Biochemist: The target is an HTH marR-type domain-containing protein from Cellvibrionaceae: MKLKNRIELDSYFPYLLRAISAYIGRGTASTTVRTHGIGMREWRILALMGDRGAVTGKAISIDSGMDKGSVSRALKYLDEHGLICQCATGDWRSKPYDLSAEGARVYEELAASKRARADLLWSNLTKSERRQLISLLQKLKRNVNAVLSDLEQ

The starting design is an 88-residue minibinder: SERIREVKRQLDEAEDRYNAQGDAALAVYRRRKREIERSGLGEAEQKEAKAENSLELQRAWDVLEDEYGEERWALLGQLYYAKKAAAS

In silico complex, binder last:
Amino acid sequence: MKLKNRIELDSYFPYLLRAISAYIGRGTASTTVRTHGIGMREWRILALMGDRGAVTGKAISIDSGMDKGSVSRALKYLDEHGLICQCATGDWRSKPYDLSAEGARVYEELAASKRARADLLWSNLTKSERRQLISLLQKLKRNVNAVLSDLEQ
Amino acid sequence: SERIREVKRQLDEAEDRYNAQGDAALAVYRRRKREIERSGLGEAEQKEAKAENSLELQRAWDVLEDEYGEERWALLGQLYYAKKAAAS
């Protein structure tokens, strides 16, 4: 029987993104968890701090797509392990978190391998294709965030 | 509409349950960490026990996130159609 309204998976972006994300996630968390106590949630937060400096829990949730509860728990976990601190100076309404000295050291240990893995995964793309892919993904990310926020309002 | 309010209430309840479960998993992790540190085990044995404790926490959070994600998406779908119906 021929299906009506079949979804062609090769051009269905949610399927493609999930498949790629699954490959990225396989085999990475166990070693880092065993050596540093850092799972994917913790790494996303440390990576964001390494890129942006001091950030609030709300900013983390918005930028990373992590739910507020998961961010809150991961921040508590990272703080208890001495990897982050509310060490920013200045006058703050909501005091941000930043990498501690130990957090920065751990970040640098992990960042090279994370970058190398990402480079391998898109090694078949030209520089121009990489720039276009990033542009399109950022555009999509902005729309998805807006649509979901409006729906929940 | 009453349907929109009901679905939003269900979303809030799902989130509360998820957060309570996530916090409970973290509390278990904290208790086990204290037990390991008070155990009298040598440094290498404590390091291995702490690594396993961390892996168990990550697995527990992974399960909770998957279950909550499925429930949340189902409820967001219901919300979409409830809003669509109220707008017509």
């Amino acid at each position: 029987m021929k299906l009506k309204n079949r979804i062609e998976l090769d051009s269905y972006f949610p399927y493609l993104l999930r498949a790629i994300s699954a490959y990225i996630g396989r085999g990475t968390a166990s070693t880092t968890v065993r050596t540093h106590g850092i799972g994917m949630r913790e790494w996303r937060i440390l990576a964001l701090m390494g890129d942006r400096g001091a950030v609030t829990g709300k900013a983390i949730s918005i930028d990373s797509g992590m739910d507020k509860g998961s961010v809150s728990r991961a921040l508590k976990y990272l703080d208890e392990h001495g990897l982050i601190c509310q060490c920013a100076t200045g006058d703050w309404r909501s005091k941000p978190y930043d990498l501690s000295a130990e957090g920065a050291r751990v970040y640098e240990e992990l960042a090279a391998s994370k970058r190398a893995r990402a480079d391998l995964l898109w090694s078949n793309l030209t520089k121009s294709e990489r720039r276009q892919l990033i542009s399109l993904l950022q555009k999509l990310k902005r729309n998805v965030n807006a649509v979901l926020s409006d729906l929940e309002q | 509409s009453e349907r929109i309010r009901e679905v939003k209430r269900q979303l809030d309840e799902a989130e509360d349950r998820y957060n309570a479960q996530g916090d409970a998993a973290l509390a278990v992790y904290r208790r086990r960490k204290r037990e390991i540190e008070r155990s009298g085990l040598g440094e290498a044995e404590q390091k291995e026990a702490k690594a396993e404790n961390s892996l168990e926490l990550q697995r527990a959070w992974d399960v909770l996130e998957d279950e909550y994600g499925e429930e949340r998406w189902a409820l967001l779908g219901q919300l979409y159609y409830a809003k669509k119906a109220a707008a017509s």

How does it sit?

Structural biologist: Every structure and binding effect here is a computed prediction, with no laboratory measurement behind it. Two binder helices meet the target. Helix 1 runs past the target's D67, R73, K76, Y77, E80 and H81. Helix 2 sets L55 against the target's V33 and R34, and gathers W61, D62 and E65 around its R41. Farther along, it meets the target's C-terminal end, including L151 and E152.

Biochemist: The first trial is G22->A. Would it be preferred over the starting design, our reference?

Structural biologist: No, neither is predicted to bind better. In helix 1, alanine rests against target R73, which glycine only grazes. Binder Y18 meanwhile trades target D67 for a hydrogen bond to S70, so gains and losses may cancel. The reference stays.

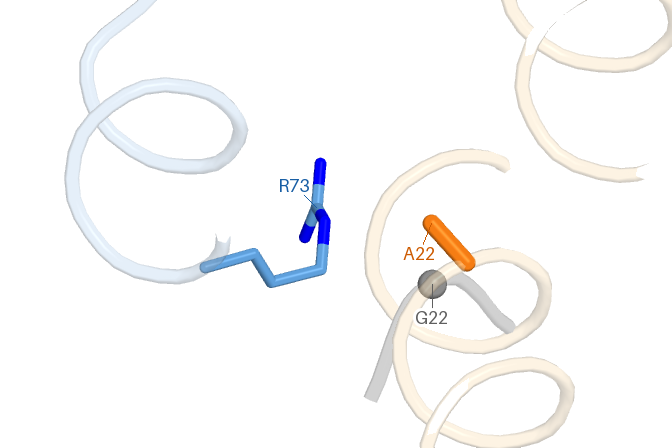
G22->A beside target R73, with the old residue gray, the new one orange and target residues blue. These views use one predicted model apiece and draw its polar contacts as dashes; a bond that most other predictions lack is treated as absent in the text.

Biochemist: With A51->P + Q58->R, would the complex be more or less stable?

Structural biologist: Less stable, as modelled. Both sit in helix 2. Proline keeps alanine's contact with target R34. Arginine forms a salt bridge to target E42 but loses glutamine's hydrogen bond to R41. Proline may strain the helix, or arginine may sit poorly near the positive R41; this trial cannot separate them.

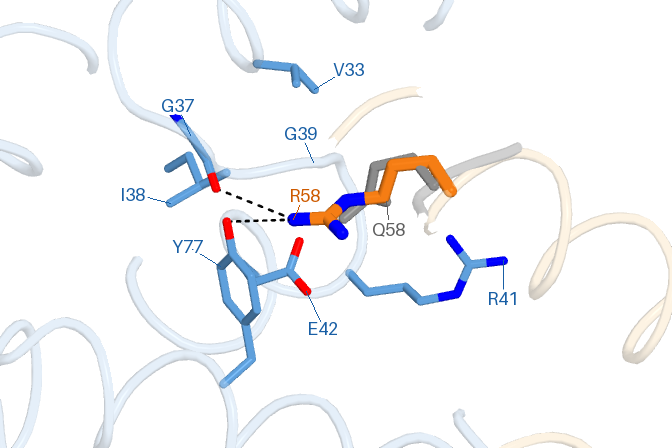
Q58->R among target V33, G37, R41, E42 and Y77.

Biochemist: L26->K + L55->I: good idea or bad idea for binding?

Structural biologist: Bad idea; predicted binding drops sharply. In the reference, L26 lies against target K76, and L55 against S30, V33 and R34. The variant cannot be placed reliably, so repulsion between the new lysine and K76 is only a guess.

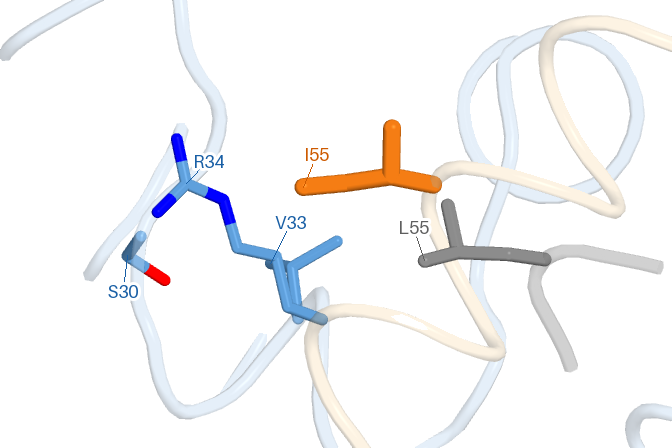
L55->I with target S30, V33 and R34.

Biochemist: Does binding survive R72->N intact?

Structural biologist: No, it is predicted to weaken. This helix 2 position loses its salt bridge to target E152, and nearby binder W73 and L76 lose contact with target L148 and E152, respectively. A short, neutral side chain may loosen this end.

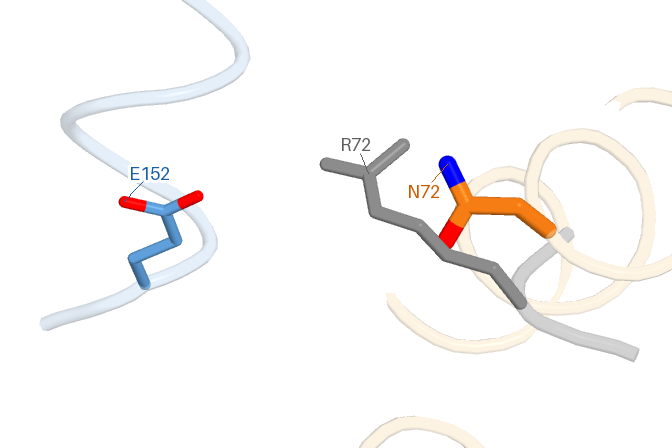
R72->N near target E152.

Biochemist: Is binding enhanced by Y29->V + W61->H?

Structural biologist: No, the prediction is greatly diminished binding. Binder Y29 lies against target Y77 and H81, hydrogen bonding to the latter, while W61 meets target R41 and R73. No dependable arrangement emerges for the variant. Losing broad aromatic surfaces probably hurts, though either substitution could be responsible.

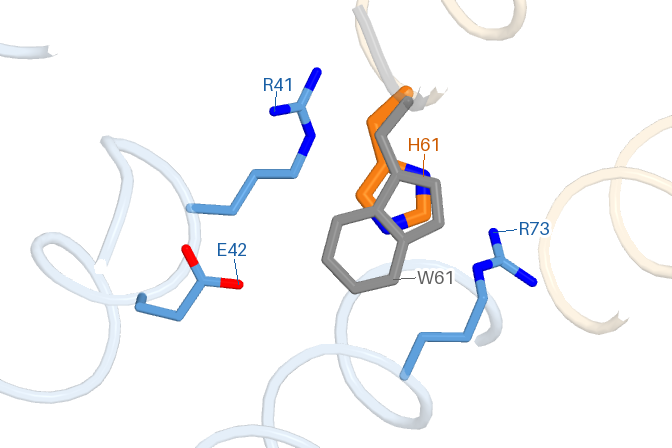
W61->H with target R41, E42 and R73.

Biochemist: Would Q58->N be preferred over the reference?

Structural biologist: No, their predicted binding is similar. The shorter amide still hydrogen bonds to target R41 but gives up V33, G39 and E42. Glutamine's extra reach seems dispensable here.

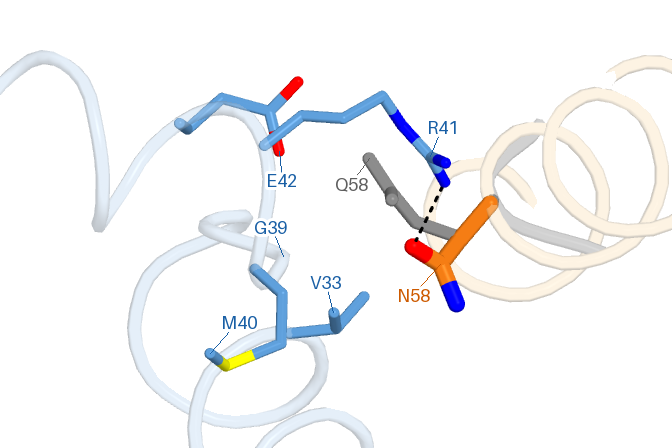
Q58->N among target V33, G39, R41 and E42.

Biochemist: Would K8->Q + L26->M + Y29->E + R30->K make the complex more or less stable?

Structural biologist: About equally stable, by prediction. All lie in helix 1. Q8 loses the hydrogen bond to target Q153's backbone, and E29 abandons H81 and only brushes Y77. However, M26 spreads from target K76 onto R73 and Y77, and K30 keeps the salt bridge to E80. Methionine's wider coverage may offset the missing tyrosine.

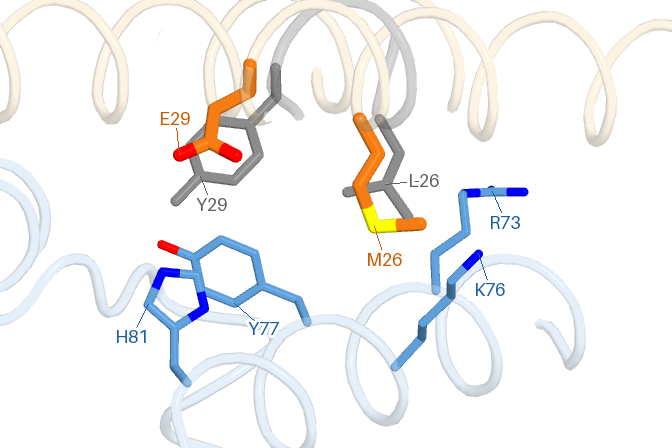
L26->M + Y29->E beside target R73, K76, Y77 and H81.

Biochemist: Is R72->K a good or bad idea?

Structural biologist: Neither, really. Predicted binding holds steady. Like asparagine, lysine loses the salt bridge to target E152, so that bridge alone cannot explain the earlier drop. Length or positive charge may matter, as may binder W73's contact with target L148, which survives this time.

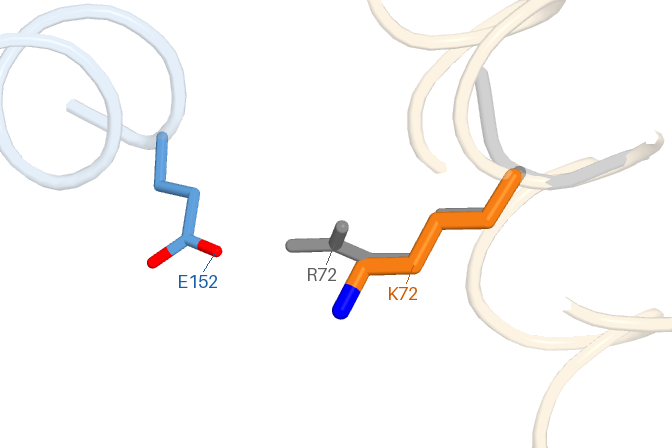
R72->K near target E152.

Biochemist: Does binding survive S54->V?

Structural biologist: Yes, intact in the prediction. In helix 2, serine's hydrogen bond to target Y77 gives way to nonpolar contact with V33 and Y77. Binder L55 and Q58 lose some packing, perhaps making it an even trade. The starting design remains the reference.

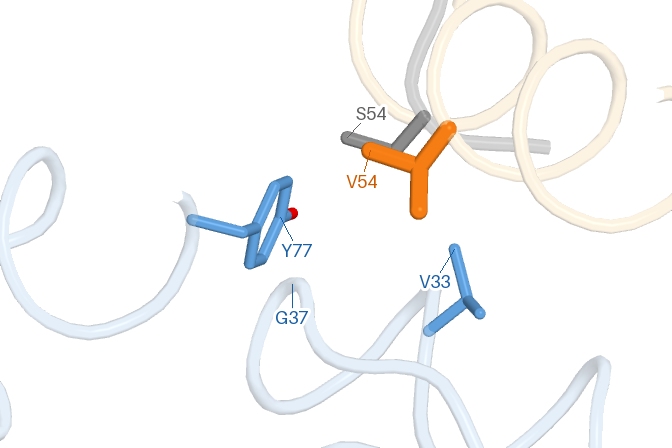
S54->V beside target V33, G37 and Y77.

Biochemist: Does K8->F + A51->V enhance binding?

Structural biologist: Yes, predicted binding is enhanced, and both substitutions enter the reference. F8 lies against target E152, replacing lysine's hydrogen bond to the Q153 backbone. V51 meets target R34 as alanine does, with more bulk. Either may help by covering the carbon portion of a long, charged side chain.

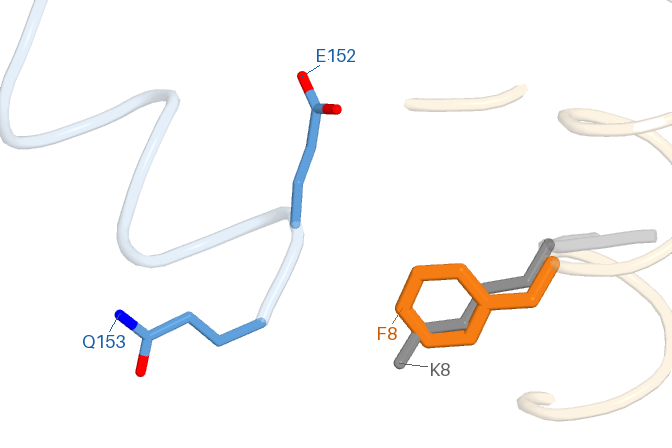
K8->F beside target E152 and Q153.

Biochemist: Would adding L26->F be preferred over this new reference?

Structural biologist: Yes, it is predicted to bind better and is carried forward. Leucine contacts target K76, whereas phenylalanine spans K76 and Y77. The gain belongs to this substitution alone, probably because the ring covers both the lysine's carbon chain and its aromatic neighbor.

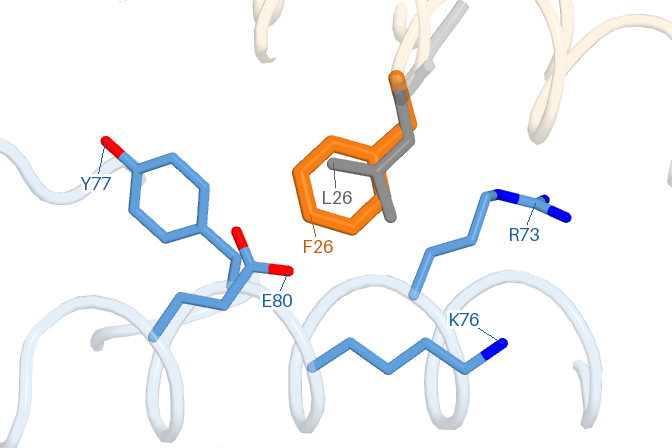
L26->F beside target R73, K76, Y77 and E80.

Biochemist: If G22->V + E65->T go in, is the complex more or less stable?

Structural biologist: Much less stable, as modelled. Valine presses against target R73. Threonine hydrogen bonds to target R41, but glutamate's salt bridge there and its bond to S70 disappear. Binder Y18 also loses target D67 and R73. Crowding by valine, the lost charge, or both could be responsible.

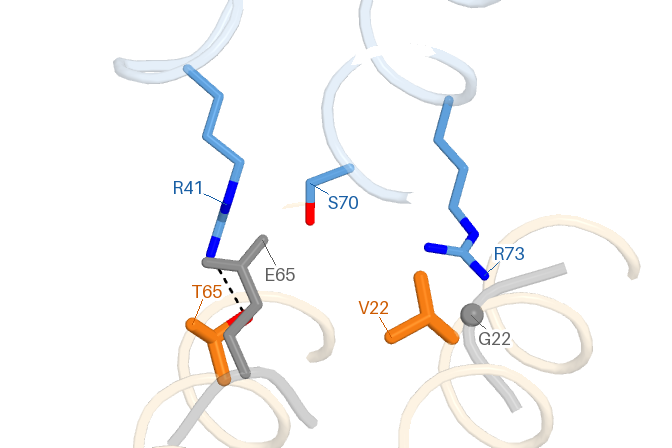
G22->V + E65->T with target R41, S70 and R73.

Biochemist: Y18->L + G22->A + Q58->H + E65->G: good idea or bad?

Structural biologist: Good idea; predicted affinity rises, and all four join the reference. H58 keeps the hydrogen bond to target E42, loses the one to R41, and settles against V33, G39 and Y77. A22 meets target R73, while L18 and G65 surrender their predecessors' polar contacts. Histidine's combination of ring and hydrogen bond plausibly helps, but its effect is not isolated. Binder E65's salt bridge to target R41 is evidently dispensable in this combination.

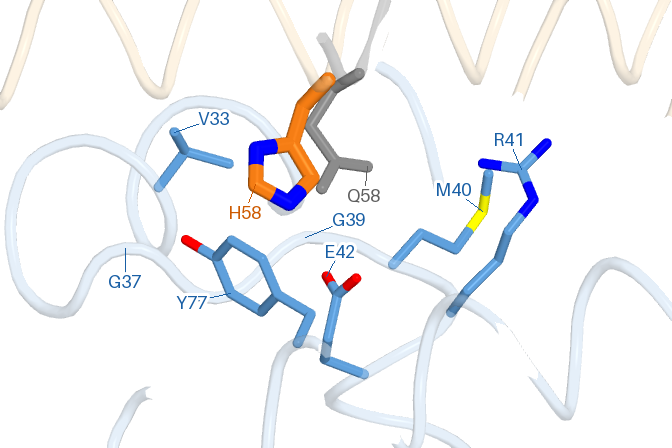
Q58->H among target V33, G39, R41, E42 and Y77.

Biochemist: Does binding come through F8->K + F26->L + H58->Q + G65->E intact?

Structural biologist: No, it weakens greatly in the prediction. These reversions restore E65's bonds to target R41 and S70. But K8 merely skims target Q153, L26 has no lasting contact, and Q58 lacks histidine's packing on V33 and Y77. Together, the rings appear worth more than the recovered polar contacts.

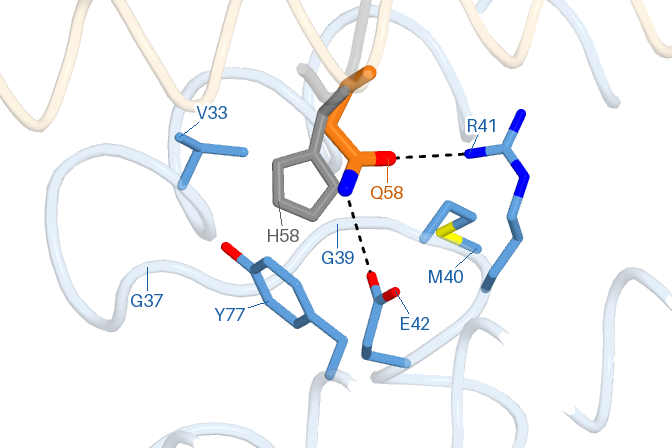
H58->Q among target V33, G39, R41, E42 and Y77.

Biochemist: Is binding enhanced by A22->L + V51->S + L55->I + L76->F?

Structural biologist: No, computed binding is sharply diminished. L22 reaches target G69 as well as R73, and F76 exchanges target L151 for L148. S51 hardly reaches target R34, and I55 leaves it. Uncovering R34 or crowding at position 22 may hurt. Both trials containing L55->I fare badly, but neither tests it alone.

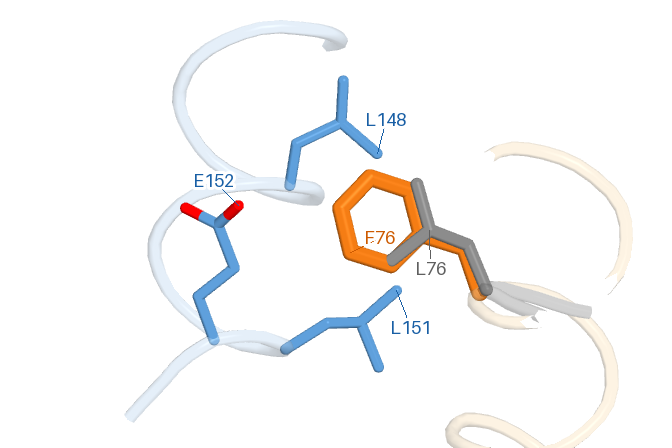
L76->F beside target L148, L151 and E152.

Biochemist: Would F8->Q + R72->K + L79->S + K83->Y be preferred over the reference?

Structural biologist: No, the reference is predicted to bind far better. Q8 still touches target E152, and here K72 keeps the salt bridge to it. Late in helix 2, however, S79 nearly loses target L151, and Y83 loses lysine's packing on L151 and its hydrogen bonds to the L151 and Q153 backbone. A loosened hold on the target's end is a likely cause.

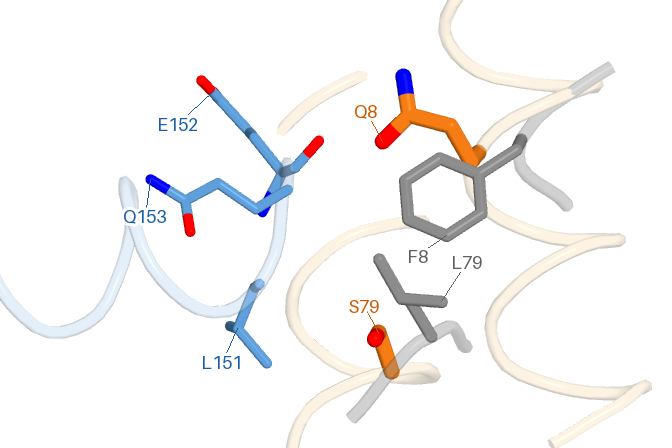
F8->Q + L79->S beside target L151, E152 and Q153.

Biochemist: Which design comes out best overall?

Structural biologist: The one carrying K8->F + Y18->L + G22->A + L26->F + A51->V + Q58->H + E65->G. It is predicted to bind far better than the start, with a confidently modelled interface: SERIREVFRQLDEAEDRLNAQADAAFAVYRRRKREIERSGLGEAEQKEAKVENSLELHRAWDVLGDEYGEERWALLGQLYYAKKAAAS

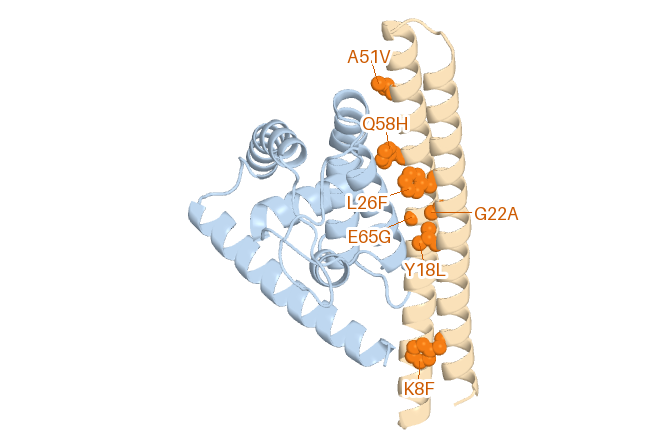
The final complex, with the target pale blue, the binder pale orange and side chains that differ from the start as orange spheres.

Biochemist: What does this target want from a binder?

Structural biologist: The predictions favor side chains that cover its surface, including the carbon portions of charged residues. The clearest case is phenylalanine at binder position 26, over target K76 and Y77. Supported only in combinations are F8 against target E152, V51 against R34, and H58 against V33, G39 and Y77.

The favored design also keeps aromatic Y29 and W61 around target Y77, and L55 on V33 and R34. Its acidic D23 and D62 pair with target R73 and R41, and its basic R30 and R72 with E80 and E152. Binder L76, L79, Y80 and K83 gather around target L151.

The predictions argue against asparagine at binder position 72. More tentatively, because these substitutions come in groups, they discourage anything larger than alanine at 22, lysine at 26, proline or serine at 51, isoleucine at 55, arginine at 58, shrinking Y29 and W61 together, and giving up the hold of L79 and K83 on the target's end.